Our target is an archaeal Rieske domain-containing protein: MSQERATGPQEIKVAEPNEIMDGGSKIIQVQGRNIALFRVKDQYFAISNNCLHRGGPLGEGEVRNYEVTCPWHGWKYNLLDGSFSLIPTLKVKTYPVKVEPEGIFIEA

We start from this antibody Fv: VH: QVQLQQSGAELMNPGASVKISCKSTGYTNNYVIIEWVKQRPGHGLEWMGEILPVHSVTNHNEKFKGKAIFTADASSNTAYMELSSLTSEDSAVYYCARTLKITDWHSDYWGQGTLVTVSA VL: DVLMTQTPLSLPVSLGDQASISCRSSQTLLDYGGNNNLEWYLQKPGQSPKLLIYKASNRNSGVPDRVSGSGSGTDFTLKISRVEAEDLGVYYCFQGYGRYYTFGGGTKLEIK

The site is mostly loops. It includes H53, R54 and G55, the aromatic residues W72, H73 and W75, a hydrophobic patch of F84, L86, I87 and L90, and a flank around I27, Q29, N34 and E60. Target residues have no prefix, while H: and L: mark the antibody's heavy and light chains, each numbered sequentially.

All structures and outcomes here come from computation, not experiment. Each design is built on and compared with the best so far, which we call the reference.

## Design 1

With H:K101L + L:N37H, the modelled interface improves. In CDR-H3, a lysine with no steady contact becomes a leucine resting against W75, a natural partner for a nonpolar side chain. In CDR-L1, the asparagine only grazes R54, whereas the histidine lies against W72. Either new contact could account for the gain, and both mutations enter the reference.

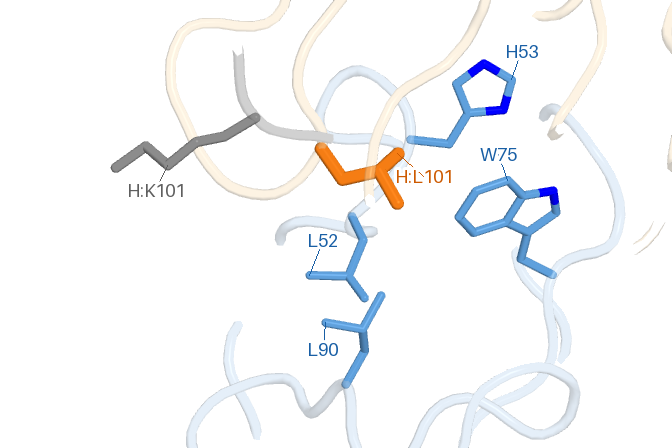
H:K101L near L52, H53, W75 and L90, with the old binder laid onto the new pose, the old side chain gray, the new one orange and target residues blue. These views use one predicted model apiece and draw its polar contacts as dashes; the discussion ignores those that don't recur across predictions.

## Design 2

H:I102L + L:Y32F + L:G98F gives much lower predicted affinity. The leucine gains contact with L52 and L90, and L:F98 meets W72 while keeping its backbone hydrogen bond to H73. But L:F32 retains only I27, losing P57 and the hydrogen bonds to Q29 and E60. The missing tyrosine hydroxyl is a plausible cause, though not an isolated one.

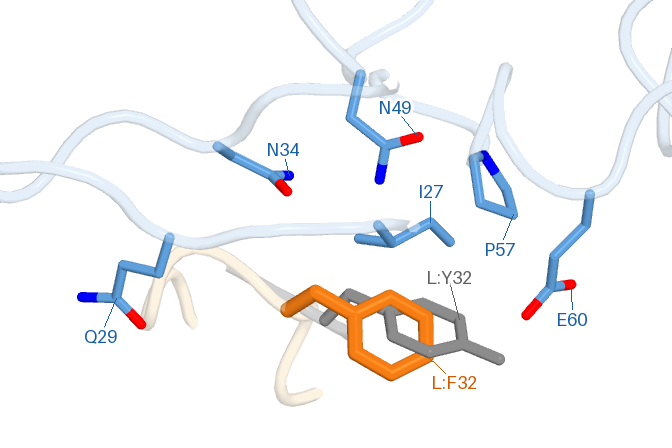
L:Y32F with I27, Q29, N34, P57 and E60.

## Design 3

H:N59T + H:I102T + L:G98S leaves predicted affinity about the same. H:T59 settles against H73, and H:T102 remains marginal at L52. In CDR-L3, serine loses the glycine's backbone hydrogen bond to H73. Gain and loss may cancel, and we keep the reference.

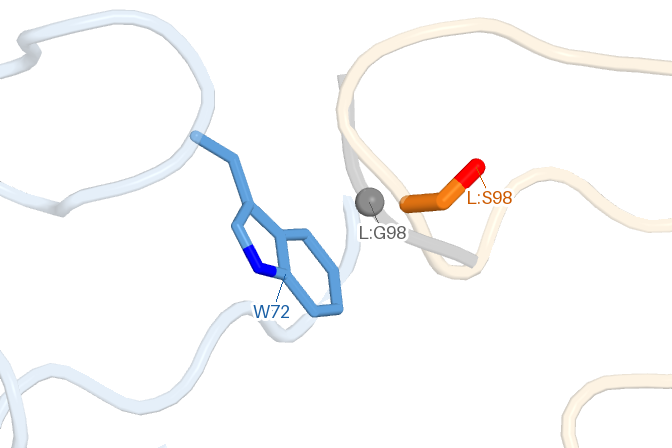
L:G98S beside W72.

## Design 4

Under H:H106Q + L:F94Q + L:G98W, the modelled interface deteriorates sharply. None of the new residues holds a steady contact. L:F94 no longer supports R54, the bond from L:G98 to H73 goes, and L:E39 loses its salt bridge to R54, although H:E50 forms one. Tryptophan may be too bulky for this part of the loop.

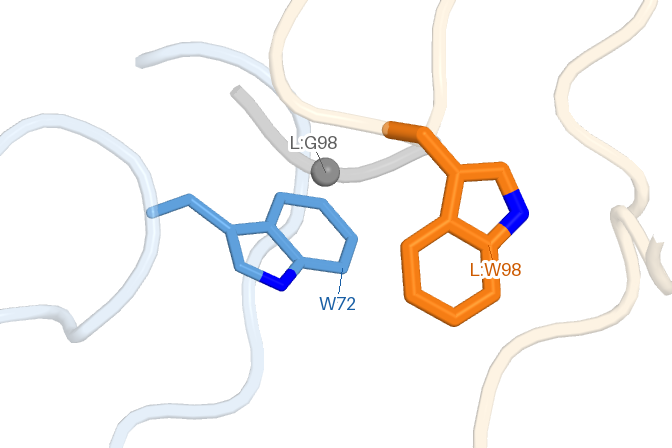
L:G98W beside W72.

## Design 5

Predicted affinity is far lower for L:Y32F + L:Y97R + L:G98S. Arginine still lies against W72, and serine again drops the bond to H73. L:F32 keeps the backbone bond to Q29 and touches N34, but leaves I27, P57 and E60. Since the serine is tolerated in design 3, suspicion falls on the replaced tyrosines.

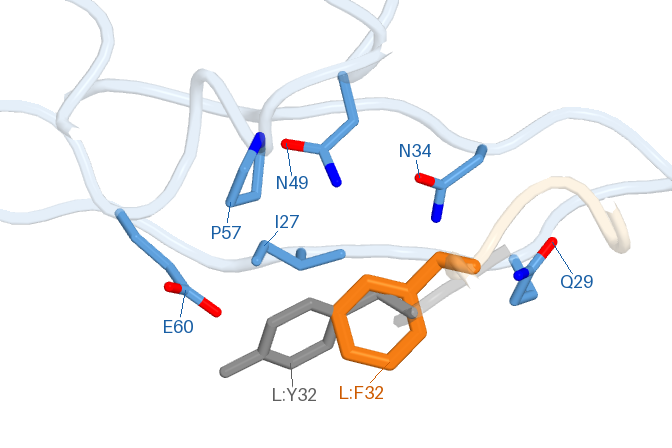
L:Y32F with I27, Q29, N34, P57 and E60.

## Design 6

H:H55V + L:G96T + L:R99G raises predicted affinity. In CDR-H2, valine gives up a hydrogen bond to the L86 backbone but still covers L86 and I87, suitably nonpolar neighbours. Threonine presses against R54, which glycine hardly reaches. Removing L:R99 costs contacts with W72 and H73, but also takes a positive charge away from the vicinity of R54, which may help. All three mutations join the reference.

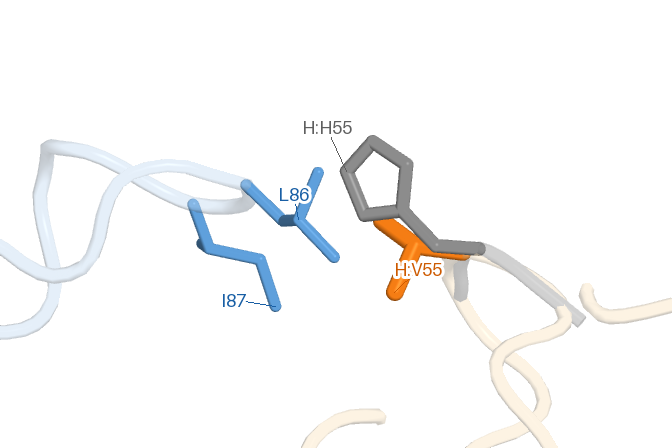
H:H55V with L86 and I87.

## Design 7

The modelled interface deteriorates severely with L:G33L + L:E39I + L:T96Y. Leucine adds contact with N34, but isoleucine cannot keep the glutamate's salt bridge to R54, and tyrosine only brushes that arginine. H:T99 also loses its hydrogen bond to R54. A new bridge from H:E50 apparently does not make up for this disruption.

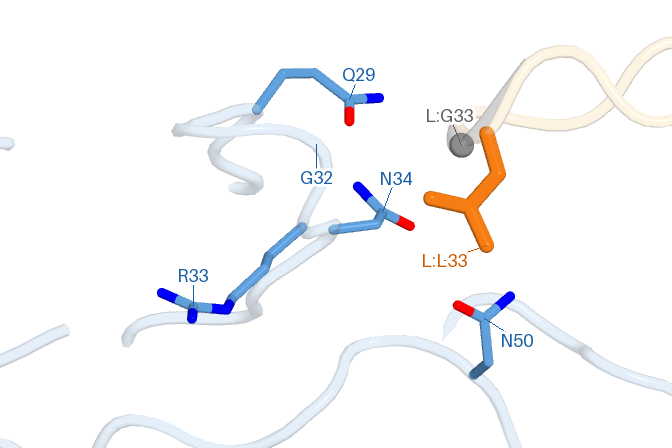
L:G33L with Q29, R33, N34 and N50.

## Design 8

For H:V57Y + H:W105S + L:G99A, predicted affinity is higher. The CDR-H2 valine touches L86, whereas tyrosine reaches H53, H73 and W75, ring against rings. Alanine restores a backbone hydrogen bond to H73. Serine gives up all the tryptophan's contacts with N50, R54 and G55, so these seem dispensable in this combination. This design becomes the reference.

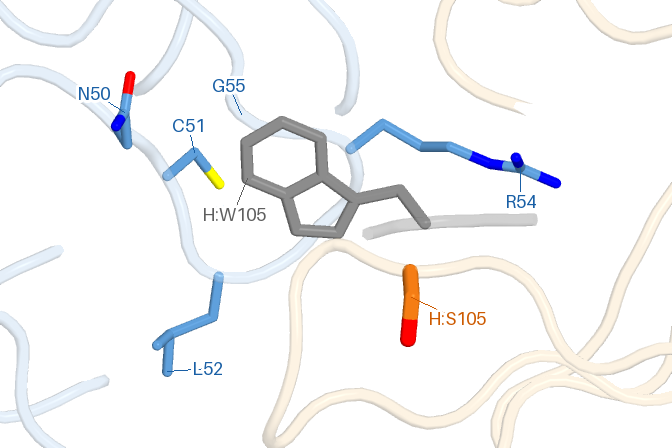
H:W105S with N50, L52, R54 and G55.

## Design 9

H:L52F + H:I102F + L:G33N lowers predicted affinity. H:F52 adds I87 to its W75 contact, the previously idle H:102 reaches L52 and L90, and asparagine hydrogen-bonds to N34 and N50. However, neighbouring L:Y32 loses P57 and its bond to Q29. Replacing the flexible glycine may pull CDR-L1 out of place.

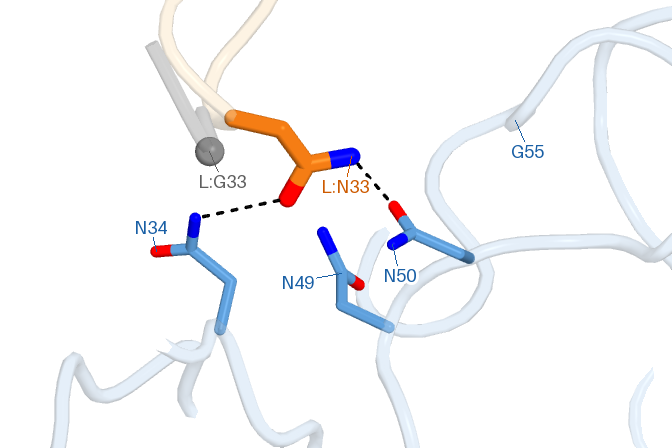
L:G33N with N34, N49, N50 and G55.

## Design 10

The modelled interface is essentially unchanged by H:L52F + L:Y97F, so the reference stays. H:F52 again spans W75 and I87, to no clear benefit. L:F97 meets W72 just as tyrosine does, suggesting that this hydroxyl contributes little.

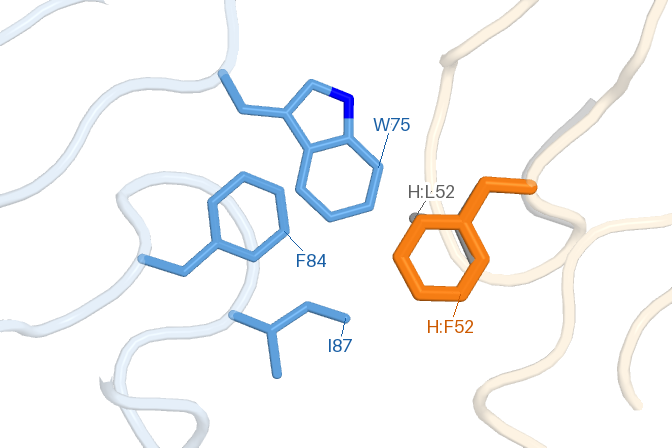
H:L52F with W75, F84 and I87.

## Design 11

With L:G33N + L:Y97W + L:Y101K, predicted affinity is much lower. Asparagine makes only glancing contacts, and tryptophan stays against W72. In CDR-L3, L:Y101 hydrogen-bonds to H53 and H73 and lies against R54; lysine loses those bonds and puts a like charge beside the arginine. Repulsion may explain why H:E35 and H:T99 also let go of R54.

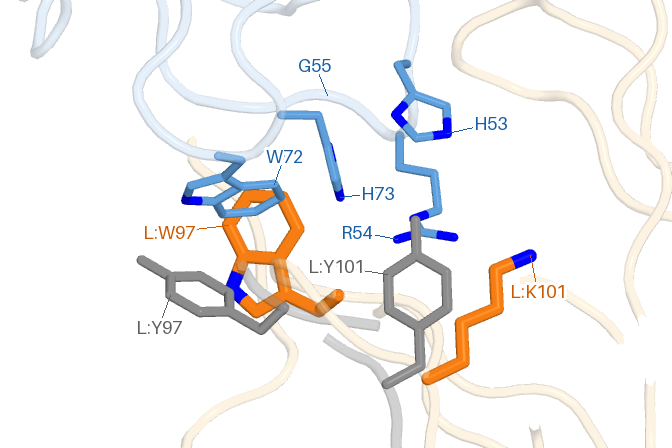
L:Y101K and L:Y97W with H53, R54, W72 and H73.

## Design 12

H:L52F + H:I102F + H:D104E makes no clear difference to predicted affinity, and we carry nothing forward. The phenylalanines add contact with I87 and L52, respectively, while neither acid at H:104 engages the target. Both phenylalanines also appear in design 9, which points to L:G33N as the likely liability there.

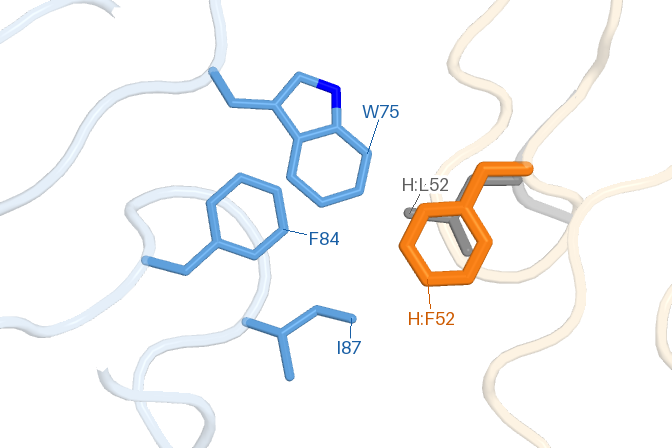
H:L52F with W75, F84 and I87.

## Design 13

The modelled interface deteriorates with L:D31A + L:T96E + L:Y97F. Glutamate keeps threonine's contact with R54 and adds a salt bridge, and phenylalanine stays on W72. L:31 is peripheral before and after, yet next to it L:Y32 loses Q29 and P57, and H:Y57 leaves H53. Those losses may outweigh the extra charge pair.

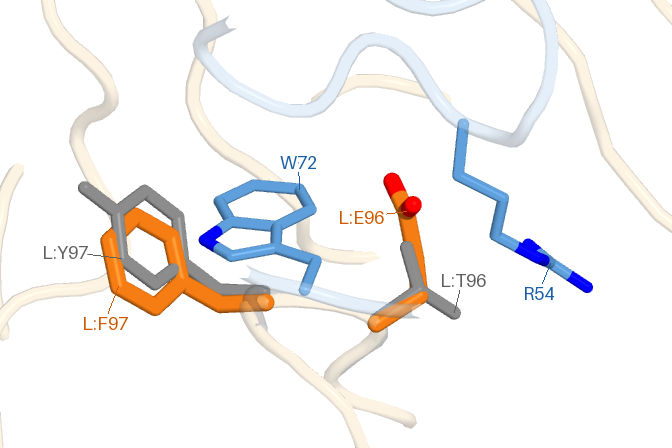
L:T96E and L:Y97F with R54 and W72.

## Design 14

Predicted affinity is lower for H:V54I + H:Y57M + L:G33N. Isoleucine makes firmer contact with I87 than valine does. Methionine holds W75 and reaches L86, but abandons H53 and H73, perhaps for want of a ring. L:N33 bonds to N34 and N50, again as L:Y32 loses its bond to Q29.

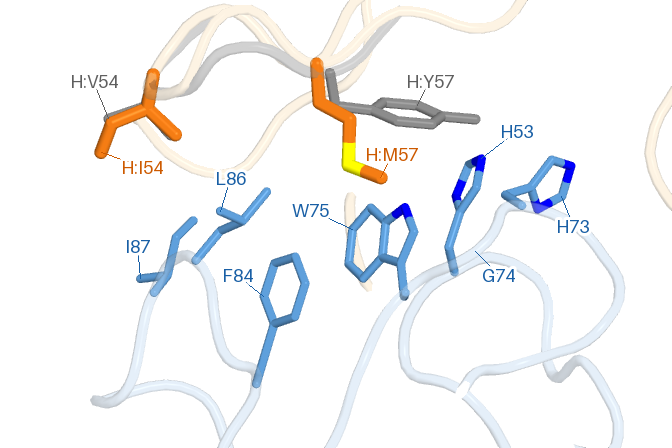
H:Y57M and H:V54I with H53, H73, W75, L86 and I87.

## Design 15

H:H106G + L:Y97F + L:A99G leaves the modelled interface about level. H:106 remains marginal at R54, and L:F97 keeps W72. Glycine loses alanine's backbone bond to H73, possibly offset by new contacts from H:I102 to L52 and from H:D104 to R54. The reference stands.

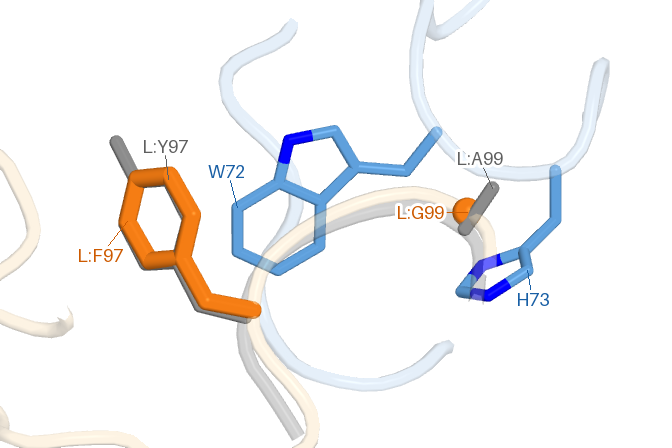
L:A99G and L:Y97F with W72 and H73.

## Design 16

H:Y57P + L:E39G + L:Y101F brings a steep fall in predicted affinity. Proline trades H53, H73 and W75 for L86, and glycine removes the salt bridge to R54. Phenylalanine still touches R54 and H73, but has no hydroxyl to bond with the histidines. Any of these losses could contribute.

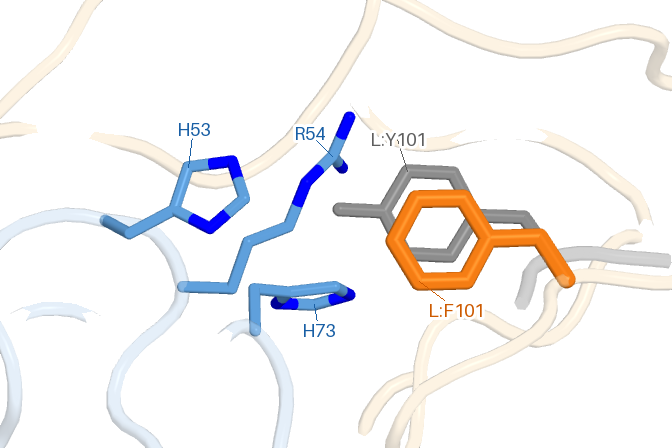
L:Y101F with H53, R54 and H73.

## Design 17

With H:L101I + L:G98H + L:Y101D, the modelled interface deteriorates greatly. Isoleucine keeps W75 and adds L52, while histidine loses the glycine's backbone bond to H73. Aspartate forms a salt bridge to R54 but gives up the tyrosine's hold on H53 and H73. A complementary charge seems a poor substitute for that ring and hydroxyl.

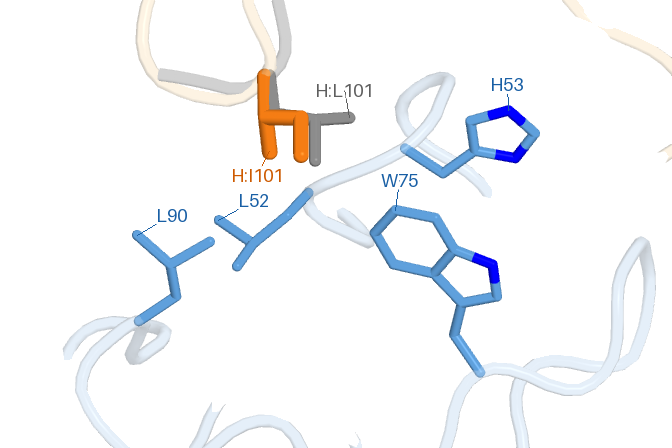
H:L101I with L52, H53, W75 and L90.

## What the target wants

The best overall is design 8, whose confidently modelled interface is much improved over the start. It carries H:H55V + H:V57Y + H:K101L + H:W105S + L:N37H + L:G96T + L:R99A: VH: QVQLQQSGAELMNPGASVKISCKSTGYTNNYVIIEWVKQRPGHGLEWMGEILPVVSYTNHNEKFKGKAIFTADASSNTAYMELSSLTSEDSAVYYCARTLLITDSHSDYWGQGTLVTVSA VL: DVLMTQTPLSLPVSLGDQASISCRSSQTLLDYGGNNHLEWYLQKPGQSPKLLIYKASNRNSGVPDRVSGSGSGTDFTLKISRVEAEDLGVYYCFQTYGAYYTFGGGTKLEIK

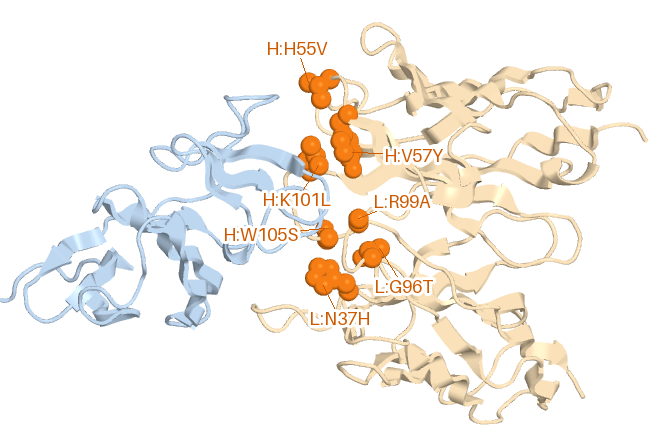
The final complex, with the target pale blue, the binder pale orange and side chains that differ from the start as orange spheres.

Because mutations come in groups, the lessons for individual positions are inferences. Around R54, the predictions favor salt bridges from L:E39 and H:E35, a hydrogen bond from H:T99 and a compact threonine at L:96. At H53 and H73 they favor tyrosines, with L:Y101 supplying hydrogen bonds and H:Y57 covering both rings along with W75. H:E50 also bonds to H53, and small residues at L:98 and L:99 offer their backbones to H73.

The hydrophobic side favors nonpolar partners: H:L101 and leucine or phenylalanine at H:52 for W75, H:V55 for L86 and I87, and H:Y31 for I87 and L90. W72 is served by L:H37 and by tyrosine or phenylalanine at L:97. On the flank, the predictions favor L:Y32, its hydroxyl available to E60, followed by glycine at L:33.

They disfavor designs that replace L:Y32, L:G33, L:E39 or L:Y101, put bulk at L:98, or bring a positive charge next to R54. Added contacts do not raise predicted affinity here when these central ones are disturbed.